# A nanobody against a betaproteobacterial ribosomal subunit interface protein

The site on this ribosomal subunit interface protein, from an unclassified member of the Betaproteobacteria, asks a binder to handle several kinds of chemistry at once. Its β-strands and neighboring helix present polar backbone groups, hydrophobic side chains and charges of both signs. Covering such a surface means displacing water without leaving polar groups short of partners.

The target sequence, which may be one domain of the protein: MEPDSIRALIEHQSAELRALFPQITDCHSALEQWSEDGERRHSLWLDIRWPQRQALVSGPALHDAQAAVDAAFRLARERVAPTARA

The starting nanobody (VHH): QVQLVESGGGLAKPGGSLRLSCVATGTIYRIFLMGWYRQAPGKDRELVAEILMSGSINYADSVKGRFTISRDDAKNAVYLQMSDLKSEDTAVYYCNIRATPDDVRVGPLHNYWGQGTRVTVSS

Computed backbone of the complex, before any changes:
């Protein structure tokens, strides 16, 4: 997956997350990429904040960039949902 | 533009204590994690302790109960209190910070390393 395509996927998923949880005030993403034993790895880190709260996600390291992004945002939804209910 | 300044290494006797310090300077915008790694001669670099910005802490099994990691957010500093030192703790210890240099919504994670500080534990 090309770097611009990965960025676009992250931006899309971030927008979806914020639409699901309007209380989110800040969502930053940091993509970690490296090669291990000749194979490419991707891990997406997310810093998600809402009033007086924070969820920090360290997503799984995966070969497939789309899968890594999807997994990180799935973890983010799990972390935000229980604490976002009022 | 990021500099990690490490200190506190040196020579210790078995059962002794050392306190490592690492202060980050330069343009760091959002820190995700701070930590310590070590590398003994002929071995791979291994995680010793890490603290996430959320406050979660992870230790290598070999140092649990003997080492304590802490941070000072005002100074962008991370510390490793090492107690009950053993000869197998002899290594070069490296400060590690994973952060972004800009407050961008989507960016690459930068992995910053110190130059290393030597810890020698010998009877």
């Amino acid at each position: 997956m090309e770097p611009d395509s990965i960025r676009a996927l992250i931006e899309h998923q971030s927008a979806e997350l914020r639409a699901l949880f309007p209380q989110i005030t800040d969502c930053h993403s940091a993509l970690e990429q490296w090669s291990e034993d000749g194979e490419r790895r991707h891990s997406l880190w997310l810093d998600i904040r809402w009033p007086q709260r924070q969820a920090l996600v360290s997503g799984p390291a995966l070969h497939d960039a789309q899968a890594a992004v999807d997994a990180a945002f799935r973890l983010a939804r799990e972390r935000v949902a229980p604490t976002a209910r009022a | 533009q990021v500099q990690l300044v490490e200190s506190g290494g040196g020579l210790a006797k078995p059962g002794g204590s050392l306190r490592l310090s690492c202060v980050a300077t330069g343009t760091i915008y959002r820190i995700f994690l701070m930590g310590w790694y070590r590398q003994a001669p002929g071995k791979d670099r291994e995680l010793v302790a890490e603290i996430l910005m959320s406050g979660s802490i992870n230790y290598a099994d070999s140092v649990k109960g003997r080492f304590t990691i802490s941070r000072d957010d005002a100074k962008n500093a991370v510390y490793l209190q090492m107690s009950d030192l053993k000869s197998e703790d002899t290594a070069v210890y490296y400060c590690n910070i994973r952060a972004t240099p800009d407050d961008v919504r989507v960016g690459p994670l930068h992995n910053y390393w110190g130059q290393g500080t030597r810890v020698t534990v010998s009877s």

Every structure and binding effect here comes from computation rather than measurement. Residues are numbered sequentially along each chain, not by an antibody scheme.

In the starting model, the nanobody's CDR3 runs along a target strand, with Arg105, Gly107 and Leu109 making backbone hydrogen bonds to the target's Ser29 and Leu31. From CDR1, Phe32 and Leu33 lie against the target's Trp45. The binder's Arg30 forms salt bridges with the target's Asp26 and Asp47, and its Arg98 with Glu32.

Each candidate is made from the working design, the best so far, and compared with it.

## P108L

Replacing the binder's Pro108 with leucine increases predicted affinity. The proline in this CDR3 position only grazes the target's Leu31, and the leucine brushes Leu31 and Gln33. Elsewhere, the binder's Met53 comes to rest against the target's Asp47.

Such light contact hardly explains the gain. Position 108 lies between two residues that pair with the target's backbone, so removing the proline ring may let this stretch settle more comfortably. P108L enters the working design.

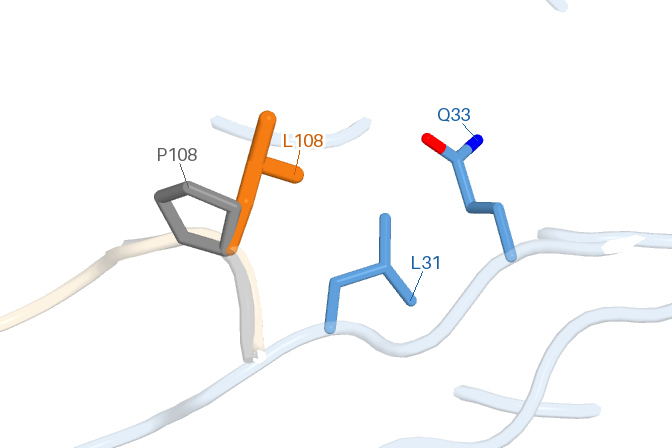
P108L beside the target's Leu31 and Gln33, with the old side chain in gray, the new one in orange and target residues in blue. Only one of the repeated predictions is pictured each time, with dashes for its possible hydrogen bonds; the text counts only contacts that most of the models share.

## F32V

The CDR1 change F32V is strongly disfavored by the calculation. The binder's Phe32 spreads across the target's Ala30, Trp45, Asp47 and Leu56, whereas the valine version yields no reliable model of the complex. Valine is hydrophobic too, but much shorter, and probably cannot cover the surface that the ring spans. Phe32 stays.

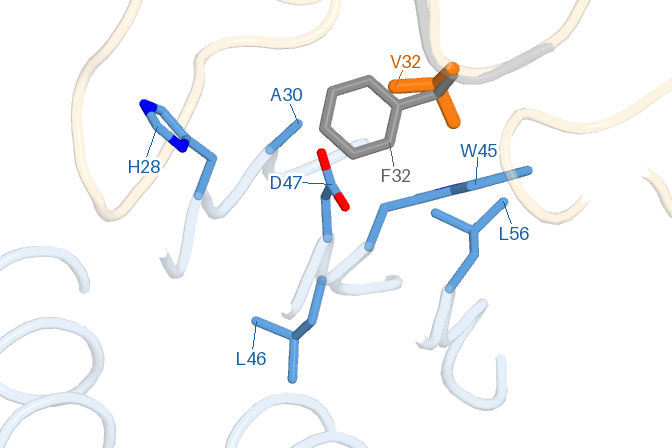
F32V, laid onto the earlier design's pose, with target residues including Ala30, Trp45, Asp47 and Leu56.

## R98K

With lysine in place of Arg98 in CDR3, predicted affinity rises. Lysine preserves the salt bridge to the target's Glu32 and adds packing against Trp45, although the binder's Ser54 loses contact with the target's Leu56. The slimmer, flexible chain may be better at lying along the indole while bringing its charge to the carboxylate. R98K is carried forward.

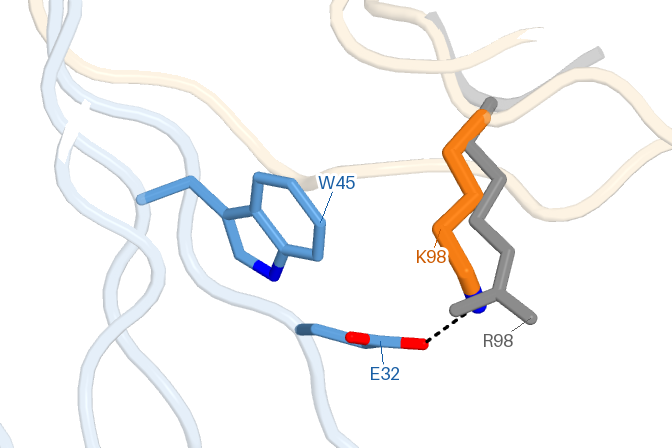
R98K with the target's Glu32 and Trp45.

## G107L and L109E

Together, the CDR3 changes G107L and L109E sharply decrease predicted affinity. Originally, Gly107 pairs with the backbone of the target's Ser29 and Leu31, while Leu109 bonds to Leu31 and packs against Ala30, Glu32 and Trp45. The candidate docks differently, with Leu107 hydrogen-bonded to the backbone of the target's Leu56 and Glu109 forming a salt bridge with its Arg53.

New contacts evidently need not make up for an abandoned strand pairing. Bulk at 107 or an acid beside Glu32 could each be responsible, and neither change is kept.

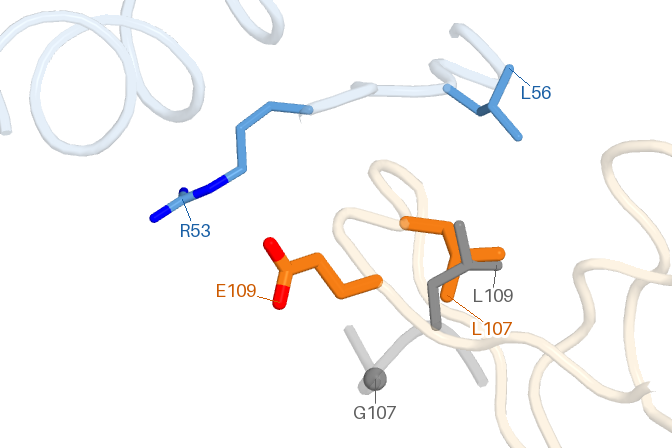
G107L and L109E with the target's Arg53 and Leu56, the old binder laid onto the new pose.

## L33I and V106W

The calculation disfavors L33I in CDR1 combined with V106W in CDR3. Ile33 still meets the target's Trp45, and Trp106 rests on the same helix residues as the valine, Arg7 and Ile10. The binder's Lys98 loses its packing on Trp45, while its Tyr29 and Ser54 gain contacts with the target's His28 and Leu56, respectively.

The much larger tryptophan thus finds no new partners and may fit awkwardly, though the isoleucine could also contribute. The working design is unchanged.

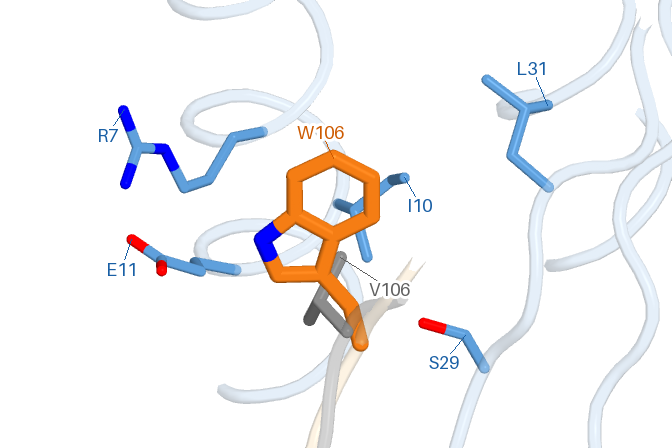
V106W near the target's Arg7, Ile10, Glu11, Ser29 and Leu31.

## R30Q and V106E

Predicted affinity falls steeply when R30Q in CDR1 accompanies V106E in CDR3. The binder's Arg30 packs on and hydrogen-bonds to the target's His28 and forms a salt bridge with Asp47. Glutamine escapes the nearby positive charge of the target's Arg49, but offers only a hydrogen bond to Asp47.

On the helix, Glu106 makes a backbone hydrogen bond to Arg7 and touches Ile10, yet also lies against the target's negatively charged Glu11. The lost ion pair and the new repulsion are both plausible costs, and both changes are dropped.

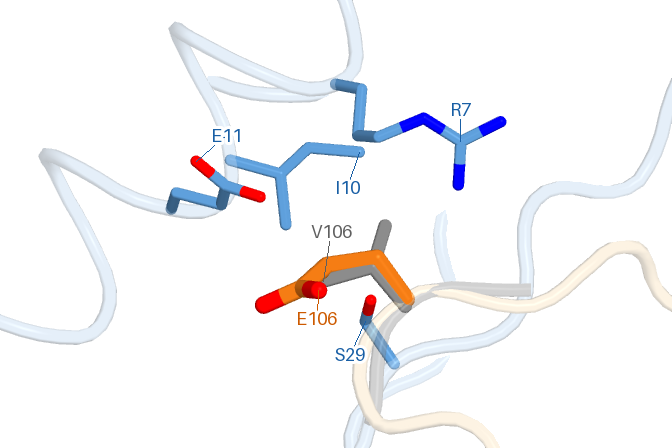
V106E with the target's Arg7, Ile10, Glu11 and Ser29.

## L33I and P101S

Pairing L33I with the CDR3 change P101S leaves predicted affinity about level. Position 101 has no persistent target contact as either proline or serine. The binder's Ile33 and Lys98 both lose touch with the target's Trp45, while its Ser54 regains Leu56.

Unless opposing effects cancel, L33I is tolerated, which points toward V106W as the likelier problem in the earlier pair. This candidate is not adopted.

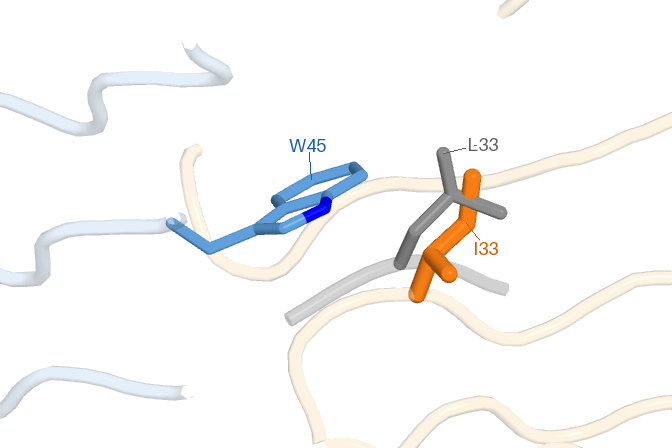
L33I next to the target's Trp45.

## V104T

The calculation is essentially indifferent to V104T. Both side chains at this CDR3 position merely skim the target's His28. Threonine resembles valine in shape, and exchanging a methyl for a hydroxyl probably matters little at the edge of the interface. Val104 remains.

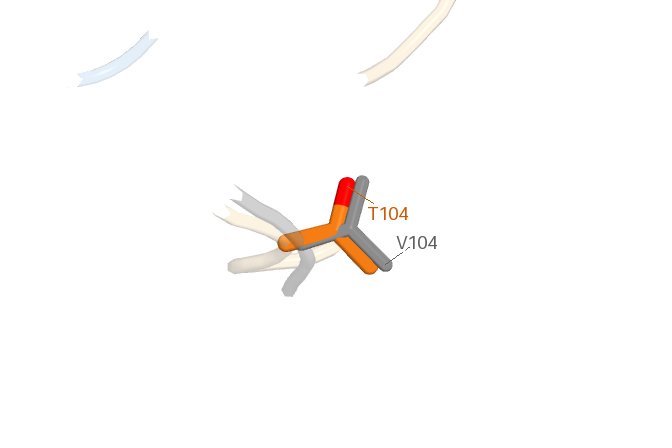
V104T, with no target residue near enough to be drawn.

## K98F

Phenylalanine at the binder's position 98 brings a large drop in predicted affinity. Lys98 combines a salt bridge to the target's Glu32 with packing on Trp45, and the phenylalanine variant has no dependable docking arrangement. An aromatic ring might seem a good neighbor for tryptophan, but it is bulky and cannot compensate the charge on Glu32. Since arginine and lysine both support the complex, positive charge appears important here. Lys98 is retained.

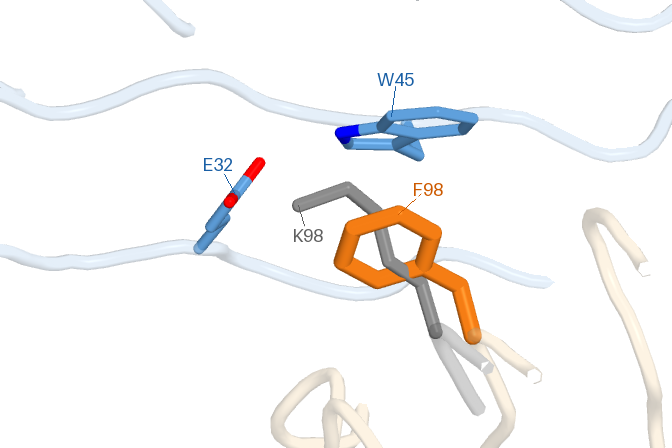
K98F alongside the target's Glu32 and Trp45.

## G107P and L109E

The CDR3 combination of G107P and L109E is heavily disfavored by the calculation. The backbone pairing and packing supplied by Gly107 and Leu109 give way to a complex that cannot be modelled with confidence.

Proline lacks the amide hydrogen that a strand residue donates, and glutamate brings charge to a largely hydrophobic patch beside the target's Glu32. Because L109E accompanies both G107P and G107L, the cost of either change at 107 alone is unknown. The pair is discarded.

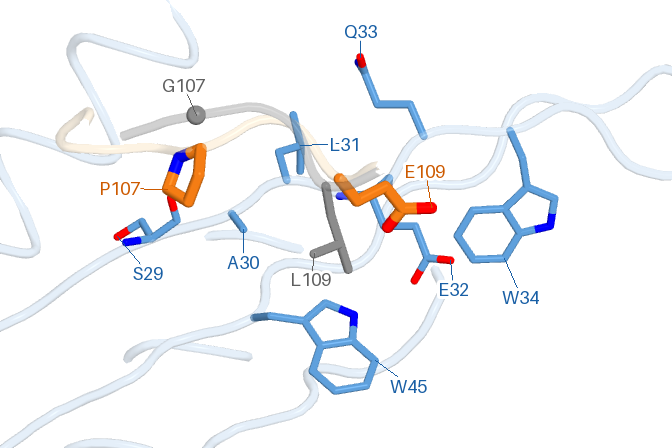
G107P and L109E, laid onto the earlier design's pose, with the target's Ser29 through Trp34 and Trp45.

## P101S and G107S

Predicted affinity increases greatly with P101S and G107S, both in CDR3. Ser101 stays clear of the target, and Ser107 maintains the glycine's backbone bonds to the target's Ser29 and Leu31. The binder's Ser54 again packs on the target's Leu56, and its Lys98 now packs against Glu32 as well as pairing with its charge.

These modest differences do not account for so large a gain. Serine is less flexible than glycine and may predispose the backbone to a strand conformation while adding little bulk. The earlier neutral result for P101S with L33I hints that G107S matters more, but neither is tested alone. Both join the working design.

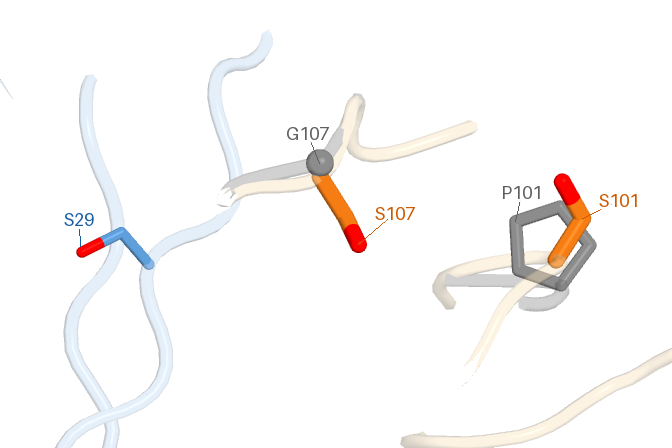
G107S and P101S, shown with the target's Ser29.

## D103E

D103E makes no appreciable difference to predicted affinity. In the working design, this CDR3 aspartate has only glancing contact with the target's His28, and the same is true of glutamate. The extra methylene carries the charge to no new partner, so Asp103 stays.

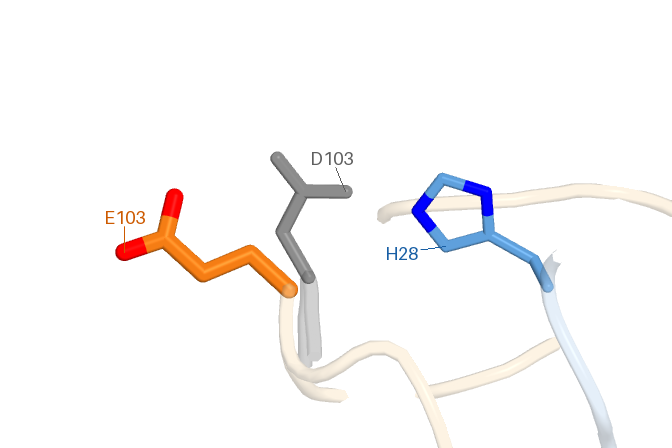
D103E near the target's His28.

## R105N

Exchanging Arg105 in CDR3 for asparagine is neither favored nor disfavored by the calculation. The arginine forms a salt bridge with the target's Asp26 but also sits near its positively charged Arg18. Asparagine gives up both interactions and preserves the backbone bond to Ser29. Attraction and repulsion may roughly cancel, leaving the backbone as this position's main contribution. The working design keeps Arg105.

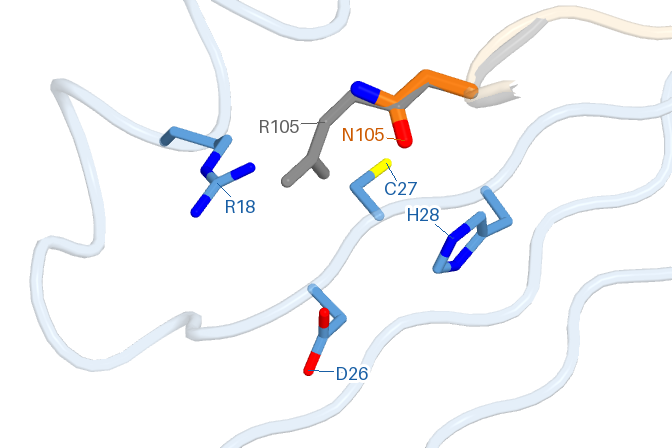
R105N with the target's Arg18, Asp26, Cys27 and His28.

## R105K and L109F

A steep decrease in predicted affinity follows the CDR3 changes R105K and L109F. Lys105 reproduces the arginine's interactions and adds a hydrogen bond involving the backbone at the target's Ser29. Phe109 retains the leucine's contacts and also packs on the target's Leu31.

The contacts do not explain the loss. Since position 105 tolerates asparagine, the likelier cause is the phenylalanine, whose rigid ring may fit poorly among the target's Ala30, Glu32 and Trp45. Neither change is kept.

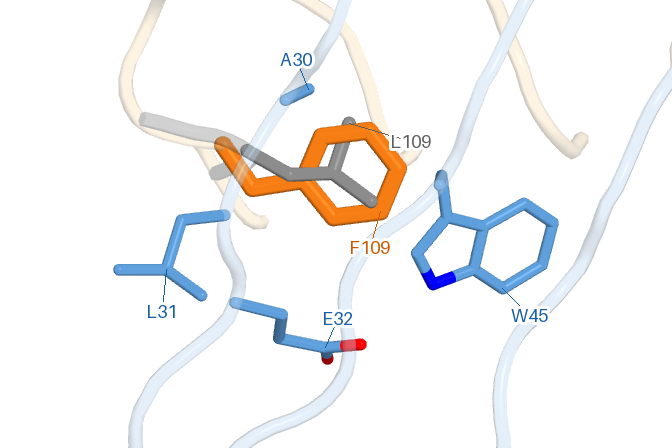
L109F among the target's Ala30, Leu31, Glu32 and Trp45.

## L109H

On its own, L109H is strongly disfavored by the calculation. Where the binder's Leu109 packs on the target's Ala30, Glu32 and Trp45 and bonds to the backbone of Leu31, histidine gives no trustworthy placement of the nanobody.

This isolates position 109 as sensitive. Considered with the glutamate and phenylalanine candidates, it suggests a need for both the nonpolar character and the aliphatic shape of leucine, which remains in place.

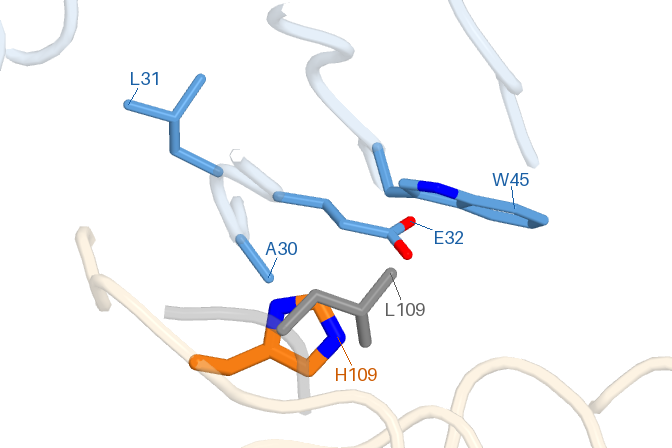
L109H with the target's Ala30, Leu31, Glu32 and Trp45.

## V106K and L108M

Introducing V106K and L108M into CDR3 lowers predicted affinity substantially. Val106 packs against the target's Arg7 and Ile10 and makes a backbone hydrogen bond to Arg7, whereas lysine holds no lasting contact. Met108 packs on the target's Gln33, which leucine only brushes.

Losing the helix contact seems the more probable cause, perhaps because a long, positive side chain is ill suited to lie beside Arg7. The changes are not separated, and both are set aside.

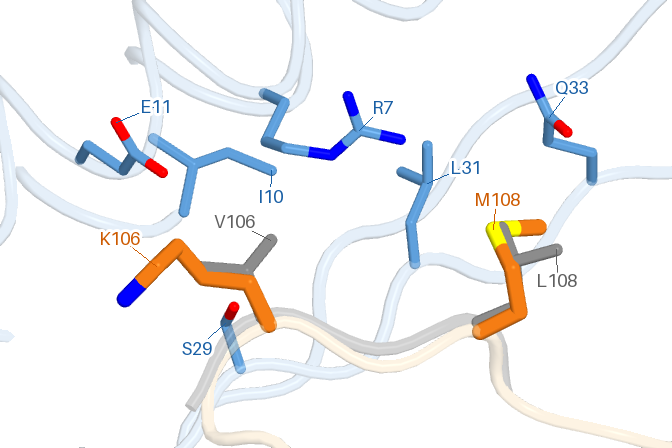
V106K and L108M with target residues including Arg7, Ile10, Leu31 and Gln33.

## K98R and L108P

Restoring the starting CDR3 residues through K98R and L108P causes a large decrease in predicted affinity. Arg98 keeps the salt bridge to the target's Glu32 and touches Trp45, but lacks the lysine's packing on Glu32. Pro108 grazes the target's Leu31 and no longer reaches Gln33.

The result agrees with the separate gains from R98K and P108L, although the contact differences are small for such a loss. Arginine can evidently reach Trp45 too, so lysine's advantage probably lies in finer details of fit. Lys98 and Leu108 stay.

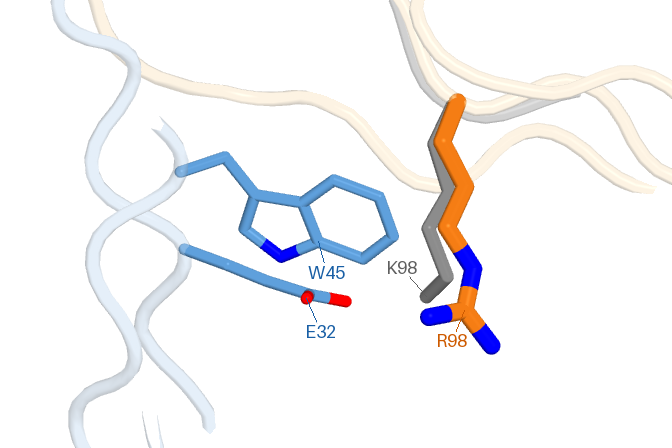
K98R beside the target's Glu32 and Trp45.

## The resulting design

The best design carries R98K, P101S, G107S and P108L, all in CDR3. Its predicted affinity is far higher than that of the starting nanobody, and its interface is modelled with confidence.

Its sequence: QVQLVESGGGLAKPGGSLRLSCVATGTIYRIFLMGWYRQAPGKDRELVAEILMSGSINYADSVKGRFTISRDDAKNAVYLQMSDLKSEDTAVYYCNIKATSDDVRVSLLHNYWGQGTRVTVSS

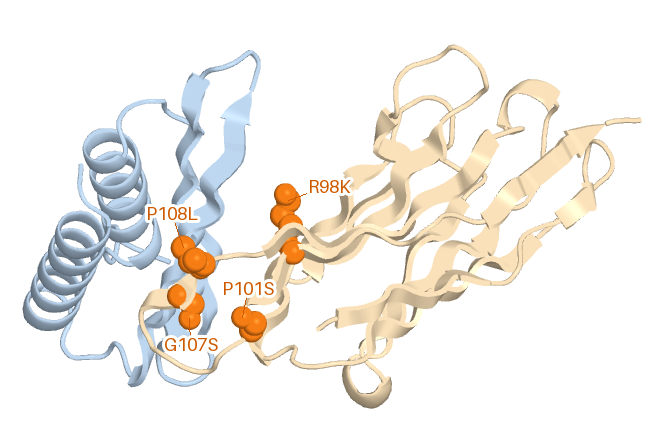
The whole final complex, with the target in pale blue, the binder in pale orange and side chains that differ from the start as orange spheres.

## What this target wants from a binder

The predictions favor a CDR3 whose backbone at 105, 107 and 109 pairs with the target's Ser29 and Leu31. They prefer leucine to proline at 108, and serine at 107 when accompanied by Ser101.

Around the target's Trp45, they favor the broad ring of the binder's Phe32, an aliphatic leucine at 109, and a positive side chain at 98, preferably lysine, to meet Glu32. The binder's Leu52, Met53 and Ser54 in CDR2 extend this packing over the target's Leu56, though they are never varied. Evidence from paired changes also supports a compact valine at 106 against the helix, and Arg30 against the target's His28 and Asp47.

The calculations argue against shrinking Phe32, replacing Lys98 with an uncharged ring, or putting histidine at 109. Less certainly, they discourage acidic or aromatic residues at 109, leucine or proline at 107, and bulky or charged residues at 106. The side chains at 103, 104 and 105 tolerate the single changes tried, with no predicted gain.